# Reshaping a minibinder against adenosylcobinamide kinase

The target is adenosylcobinamide kinase from Sediminispirochaeta.

Target sequence: MGHLTLVLGGTKSGKTGWAQKRAAEREKQTGKTILYLATAQGLDPGMEERIRHHRASRPDSWITVEEPYFVADVLDEAARDKGAVILDCLTLLATNIILMKGEAPDPKEAQKAVLAEVEAIISASRRIEPELIIVSNYVEAGLVSPTPLGGMFQDIAGLSHQLIARHADEVVYMIAGIANTLKGQRQ

Starting binder: MELYVRVFDKDTEAVSEDIKDFVEVLGMVDGELDVKASIKDALKVLNLLHKLEQADKDLEFEYEFR

Structure prediction before any mutation:
């Protein structure tokens, strides 16, 4: 049974670097490559060409899968034989699901849909062998949004983080490049 | 109701050019680019920025809905 880790932080906190460093340790320990699970959607060829890929910040040997909605399915299908999985990021996953409901989504339906996928991800983490490292932005501590959608996003992100943290083996909060262990082994 | 994004990068002019078709630029100073997008363009903008962030270790962004 794999290890479930949640890494939280704000912009420029070091959360992505920490997750990649942890995954690299798992690659070395296991001799197995890493699954980088991006929640960004695929771009059309013209758009991809406009965005130059000079160099990815992660090793070329890692396997990238893009899945904006059904992350648990990817975990069940592709995490076998991997040293670790990075989910980057939960906040964008929530945004994808919320806006799939349209431009004025019903808060209760949006919350239900996001939390159902979060629960599925947690369940899948129990079925797979590699560590699942979930990267997420700590948006719920931001200013109160003046719009219903902004408030919905913050509320759903906060509920998702609480649900994952309840089941996680390790929770790390990144402040100024320094890892603070909130749950699990001290680092 | 709109998406607001703050982007941090060494070359904010290049980032601005990559996303210009989908946003209104609100400001650009000292490695910070502030933009807004309509809600119907929000996912396109966020997906573009996330992919740029994957390719450029110096790029980071945060967003909110207003």
């Amino acid at each position: 049974m794999g290890h479930l880790t949640l890494v939280l932080g704000g912009t420029k906190s070091g959360k992505t670097g920490w997750a990649q460093k942890r995954a690299a340790e798992r690659e070395k320990q296991t001799g197995k490559t890493i699954l980088y699970l991006a929640t960004a959607q695929g771009l059309d060829p013209g758009m991809e060409e406009r965005i130059r890929h000079h160099r990815a910040s992660r090793p070329d040997s890692w396997i990238t899968v893009e899945e904006p909605y059904f992350v648990a399915d990817v975990l069940d299908e592709a995490a076998r034989d991997k040293g670790a999985v990075i989910l980057d990021c939960l906040t964008l996953l929530a945004t994808n699901i919320i806006l799939m409901k349209g431009e004025a989504p019903d808060p209760k339906e949006a919350q239900k849909a996001v939390l159902a996928e979060v629960e599925a991800i947690i369940s899948a983490s129990r079925r797979i062998e590699p560590e699942l490292i979930i990267v997420s932005n700590y948006v719920e501590a931001g200013l109160v949004s003046p719009t219903p959608l902004g408030g919905m996003f913050q509320d759903i992100a906060g509920l998702s983080h609480q649900l994952i943290a309840r089941h996680a083996d390790e929770v790390v909060y990144m402040i100024a490049g320094i890892a603070n262990t909130l749950k699990g082994q001290r680092q | 109701m709109e998406l607001y994004v703050r982007v941090f990068d060494k070359d904010t002019e290049a980032v601005s050019e990559d996303i210009k078709d989908f946003v209104e630029v609100l400001g650009m100073v000292d490695g910070e680019l502030d933009v807004k997008a309509s809600i119907k363009d929000a996912l396109k903008v966020l997906n573009l920025l996330h992919k740029l962030e994957q390719a450029d270790k110096d790029l980071e962004f945060e967003y909110e809905f207003r």

All structures and binding effects here come from computation, not measurement.

## Candidate 1

The L48Q, Y63R variant is predicted to lose affinity. Binder L48 lies against target L43 and M47, while binder Y63 hydrogen-bonds to target T91 and T95 and touches F153. The variant cannot be placed reliably, perhaps because more polar side chains suit these partly greasy surfaces poorly.

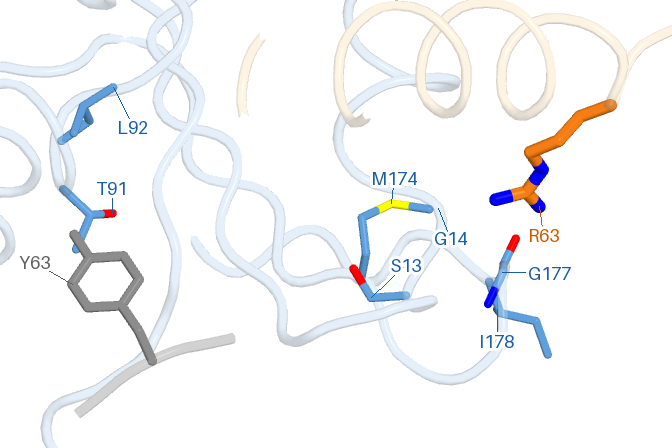
Y63R overlaid on the earlier pose near target T91 and L92, with the old side chain gray, the new orange and the target blue. Here and below, any dashes link polar atoms that lie close in one sampled model; some don't hold up in repeat predictions, and the text doesn't count them.

## Candidate 2

From what the model says, A14M, L48Y and H50K together likely enhance binding. M14 reaches target H54, and Y48 trades target L43 for I51 while keeping M47. K50 replaces a hydrogen bond to the backbone of target D88 with a salt bridge to that aspartate, still resting against A40 and L92. Any of these could contribute, and this becomes the working design.

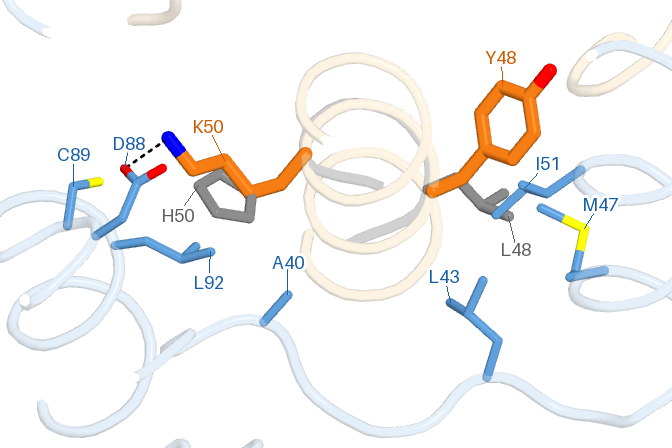
H50K and L48Y with target M47, I51, D88 and L92.

## Candidate 3

What L46K, A55L and F65I do, basically, is cut predicted binding sharply. No dependable pose emerges. Binder L46 and A55 only graze the target, but F65 lies among target T95, L99, L149 and F153, so losing its ring is a plausible cause.

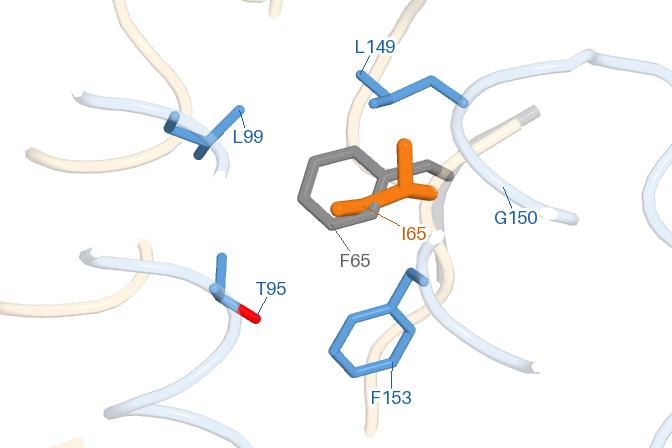
F65I beside target T95, L99, L149 and F153.

## Candidate 4

Per the run, D11N, I39R and A55Y appear to compromise predicted binding. R39 gives up target L149 and hydrogen-bonds to the backbone of L99 and G102. Y55 reaches target I51 and R55, while N11 makes no lasting contact. Binder F65 also loses target F153, so the new contacts may not repay the hydrophobic ones lost.

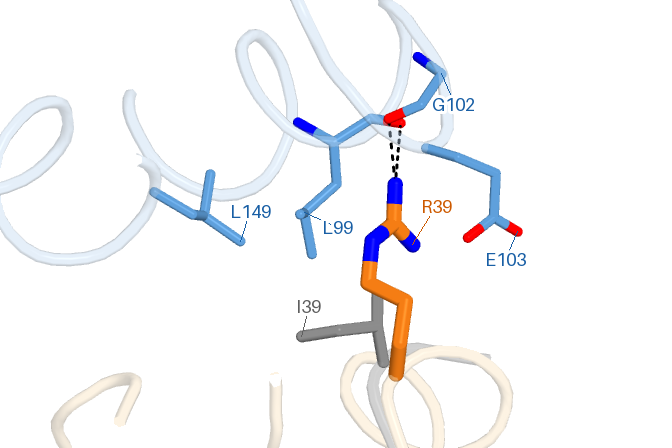
I39R with target L99, G102, E103 and L149.

## Candidate 5

The binder is altered by D21H, F22L and Q54Y, and its modelled grip loosens greatly. In the working design, D21 brushes target R50, F22 meets M47 and Q54 meets Y36. The variant has no trustworthy pose, leaving the cause unresolved.

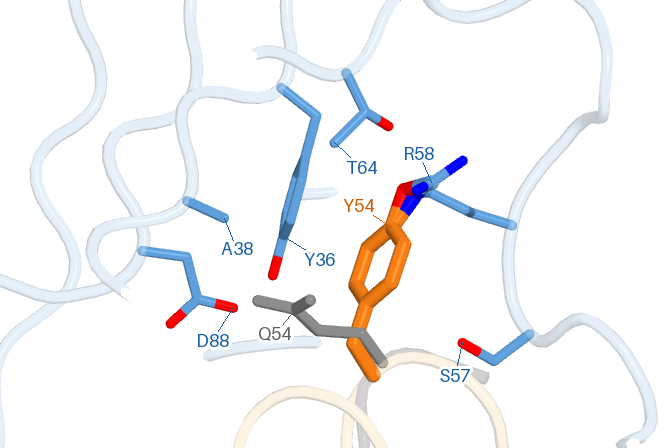
Q54Y near target Y36, A38 and R58.

## Candidate 6

The K10D, N47H, Q54L variant is expected to gain affinity. H47 keeps the asparagine's contacts with target A40 and Q41, adds L92, and hydrogen-bonds to N96 instead of the Q41 backbone. L54 offers target Y36 a nonpolar neighbor, and its backbone bonds to R58. D10 makes no lasting contact. A better fit at 47 or 54 seems likely, and all three swaps enter the working design.

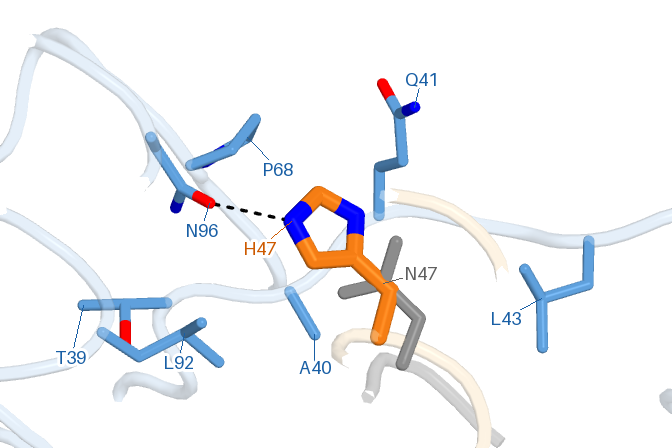
N47H among target A40, Q41, L92 and N96.

## Candidate 7

The model suggests that D18N, K51R and F65R greatly diminish binding. It finds no convincing pose. N18 removes the charge that pairs with target R50, R51 reshapes the partner of target E48 and E66, and R65 brings charge to a hydrophobic patch. Each could hurt.

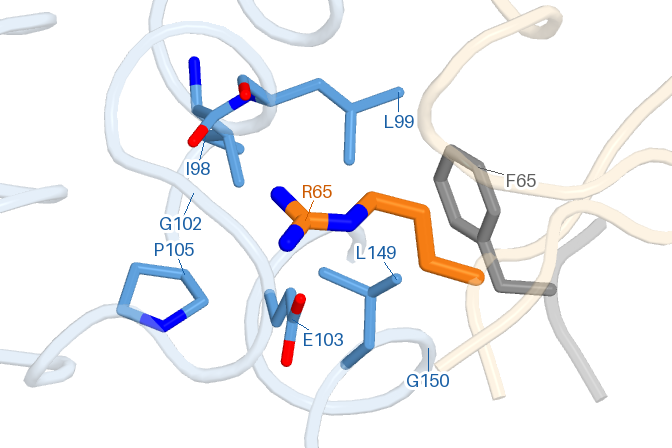
F65R overlaid on the earlier pose near target L99, E103 and L149.

## Candidate 8

The effect of H47K and A55E is a large fall in predicted binding. K47 retains only target Q41, losing A40, L92 and the hydrogen bond to N96. E55 gains a salt bridge with target R58 and touches I51, so the loss of the histidine's contacts is the likelier explanation.

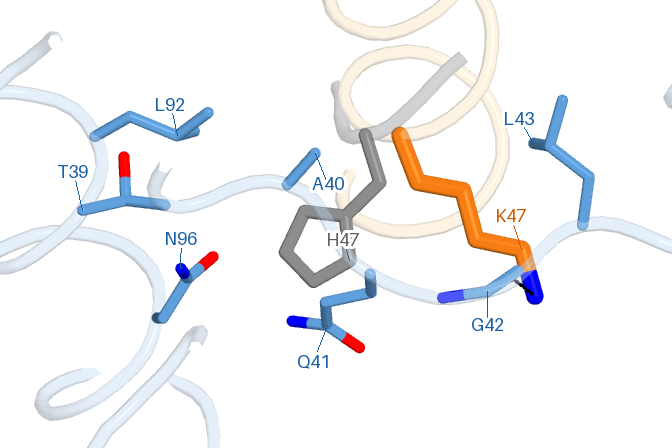
H47K with target A40, Q41, L92 and N96.

## Candidate 9

In the calculations, K50M, K51V and A55Y appear to compromise binding severely. The pose is uncertain, but neither methionine nor valine can replace the lysines' salt bridges to target D88, E48 and E66. That probably matters, though the bulky Y55 may contribute.

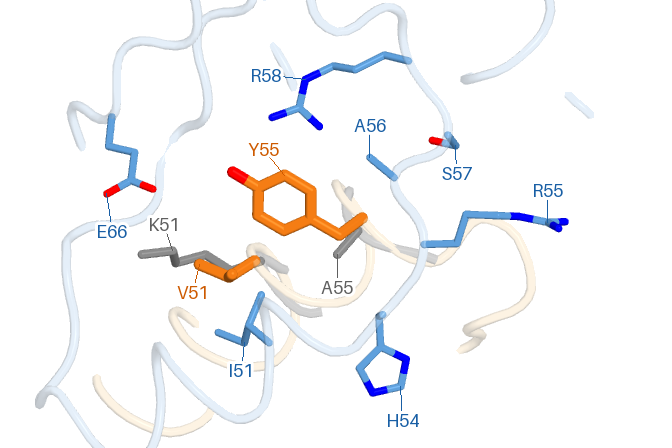
K51V and A55Y overlaid on the earlier pose near target I51, R55 and E66.

## Candidate 10

With D18E and F65R, the binder's predicted hold becomes much looser. E18 still touches target R50 but loses the salt bridge. R65 keeps only target F153, abandoning T95, L99, L149 and G150. Arginine seems a poor substitute for the ring, although neither swap is tested alone.

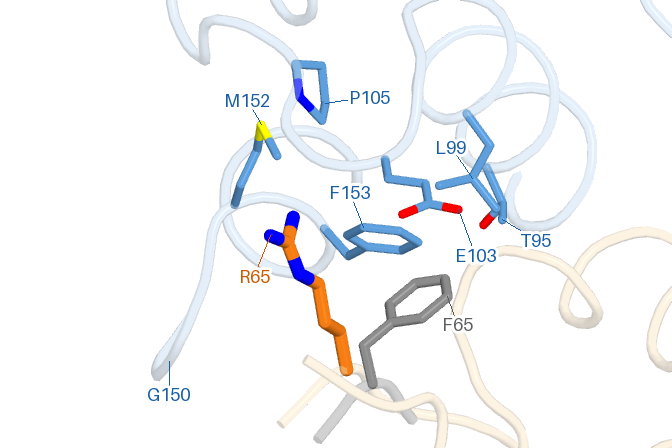
F65R near target T95, L99 and F153.

## Candidate 11

The F22Y, L54T variant is predicted to keep about the same affinity. Y22 still meets target M47, and T54 still meets Y36, its backbone bond moving from target R58 to S57. Both positions seem to allow some variation. The working design stays unchanged.

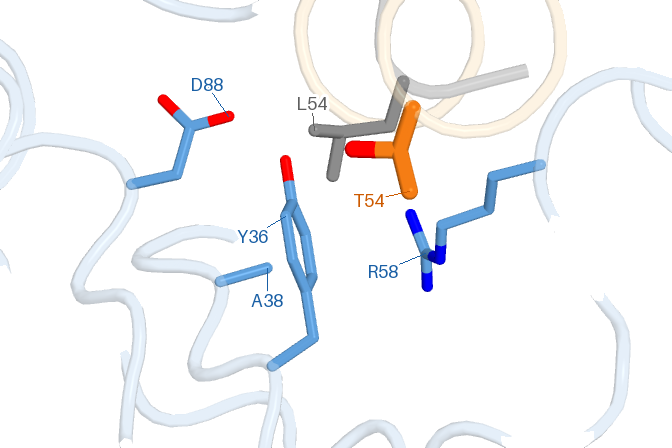
L54T beside target Y36, A38 and R58.

## Candidate 12

By the model's account, D18Q and A55D likely enhance binding. Q18 exchanges the salt bridge with target R50 for hydrogen bonds, including one to its backbone. D55 keeps the alanine's backbone bonds to target R55 and A56, and its charge may suit this arginine-rich loop. Binder M1 and I39 also regain target L149, though other contacts lapse. Both swaps join the working design.

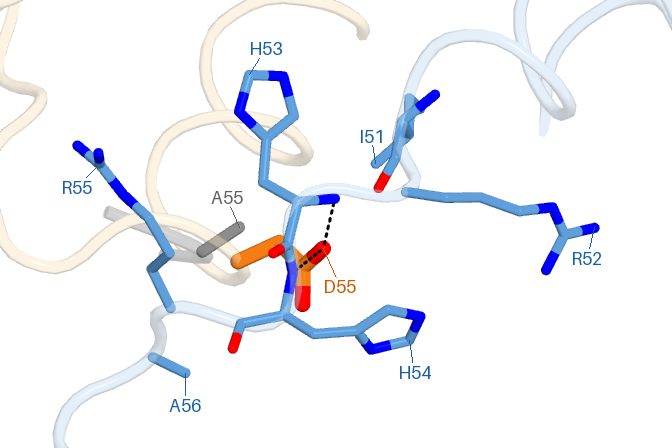
A55D alongside target H54, R55 and A56.

## Candidate 13

What M28I and L59F do is reduce predicted binding. Neither position has a lasting target contact before or after. Binder Q18 loses its bond to the target R50 backbone and I39 leaves L149, hinting at an indirect shift, but local contacts do not explain the result.

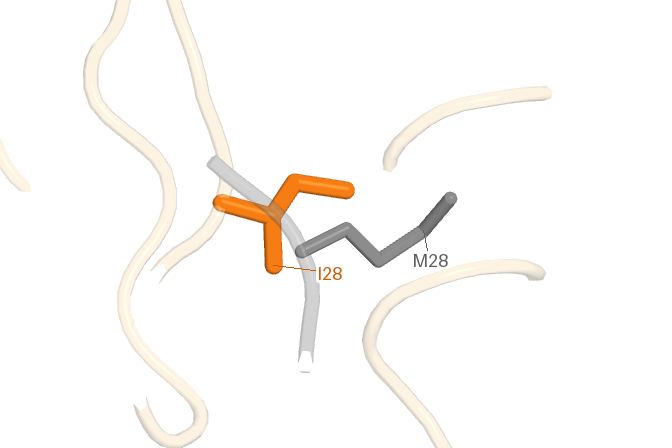
M28I with the old binder overlaid on the new pose and no target residue close enough to draw.

## Candidate 14

As modelled, Q18K, H47K and D56N appear to weaken binding drastically. No reliable pose remains. K18 puts positive charge beside target R50, K47 removes the ring that bonds to target N96, and N56 removes the charge paired with target R55. The blame cannot be divided.

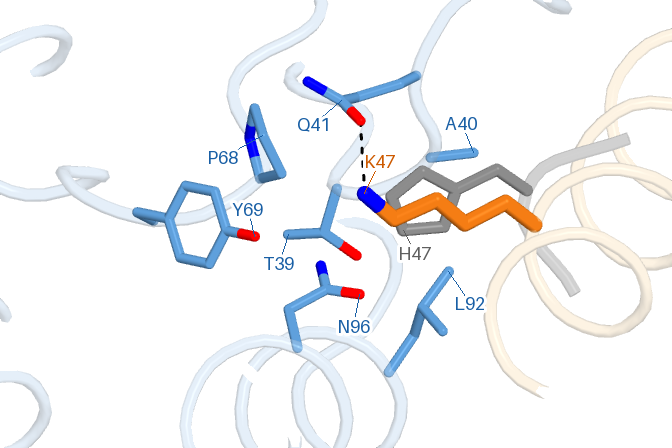
H47K near target A40, L92 and N96.

## Candidate 15

The binder receives K51F, E60K and F61L, and its computed grip slackens greatly. The model cannot settle on a pose. F51 cannot form salt bridges with target E48 and E66, and K60 reverses a charge next to target K12, so electrostatics may be responsible. The original F61 only skims target T11.

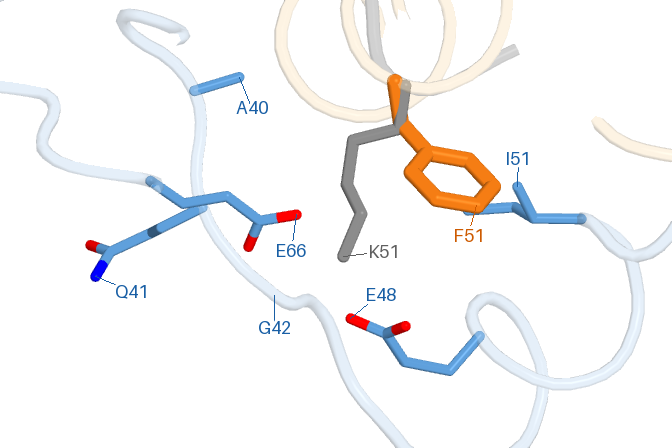
K51F overlaid on the earlier pose near target E48, I51 and E66.

## Candidate 16

The L43F, E62Q, F65W variant is predicted to lose much affinity. F43 and W65 both lose target T95, although F43 gains target L43 and Y69, and W65 gains G150. Q62 keeps the hydrogen bond to target T11. Binder H47 also leaves target L92, suggesting that the larger rings disturb how the helix sits.

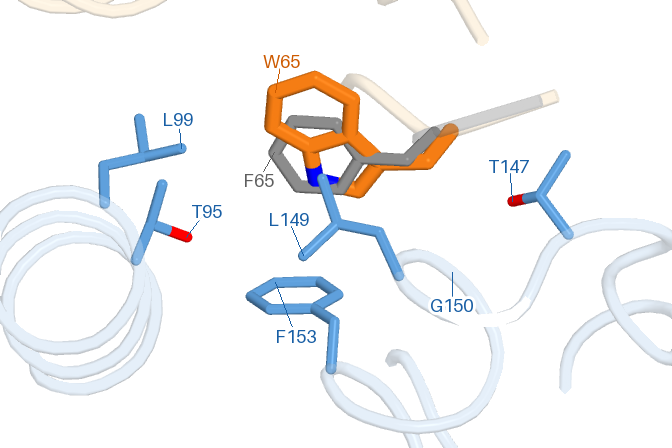
F65W among target L99, L149, G150 and F153.

## The final design

The best design is candidate 12, predicted to bind far better than the start, with a confidently modelled interface. It carries K10D, A14M, D18Q, N47H, L48Y, H50K, Q54L and A55D.

Final binder: MELYVRVFDDDTEMVSEQIKDFVEVLGMVDGELDVKASIKDALKVLHYLKKLELDDKDLEFEYEFR

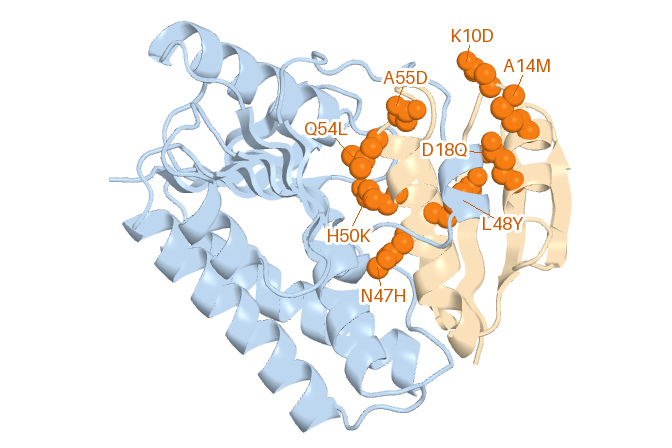
The final complex, with the target pale blue, the binder pale orange and the changed side chains as orange spheres.

## What the target wants

Because every candidate combines swaps, single-position preferences are inferences. The predictions favor lysines at binder positions 50 and 51, facing target D88, E48 and E66. They favor histidine at 47, touching target L92 and bonding to N96, and tyrosine at 48 against target M47 and I51.

The hydrophobic surface around target L99, L149 and F153 is best served by binder I39, L43, Y63 and F65, with Y63 also bonding to target T91 and T95. At the edges, the predictions favor glutamine at 18 beside target R50, leucine or threonine at 54 against target Y36, and acidic residues in the binder loop facing target R55. Binder E60 and E62 hold target T11 and K12.

The swaps to avoid are those that recur in weaker predictions: replacing binder F65 or K51, putting lysine at 47, or placing a bulky hydrophobic residue at 55. Even positions away from the target, such as 28 and 59, should not be assumed free to change.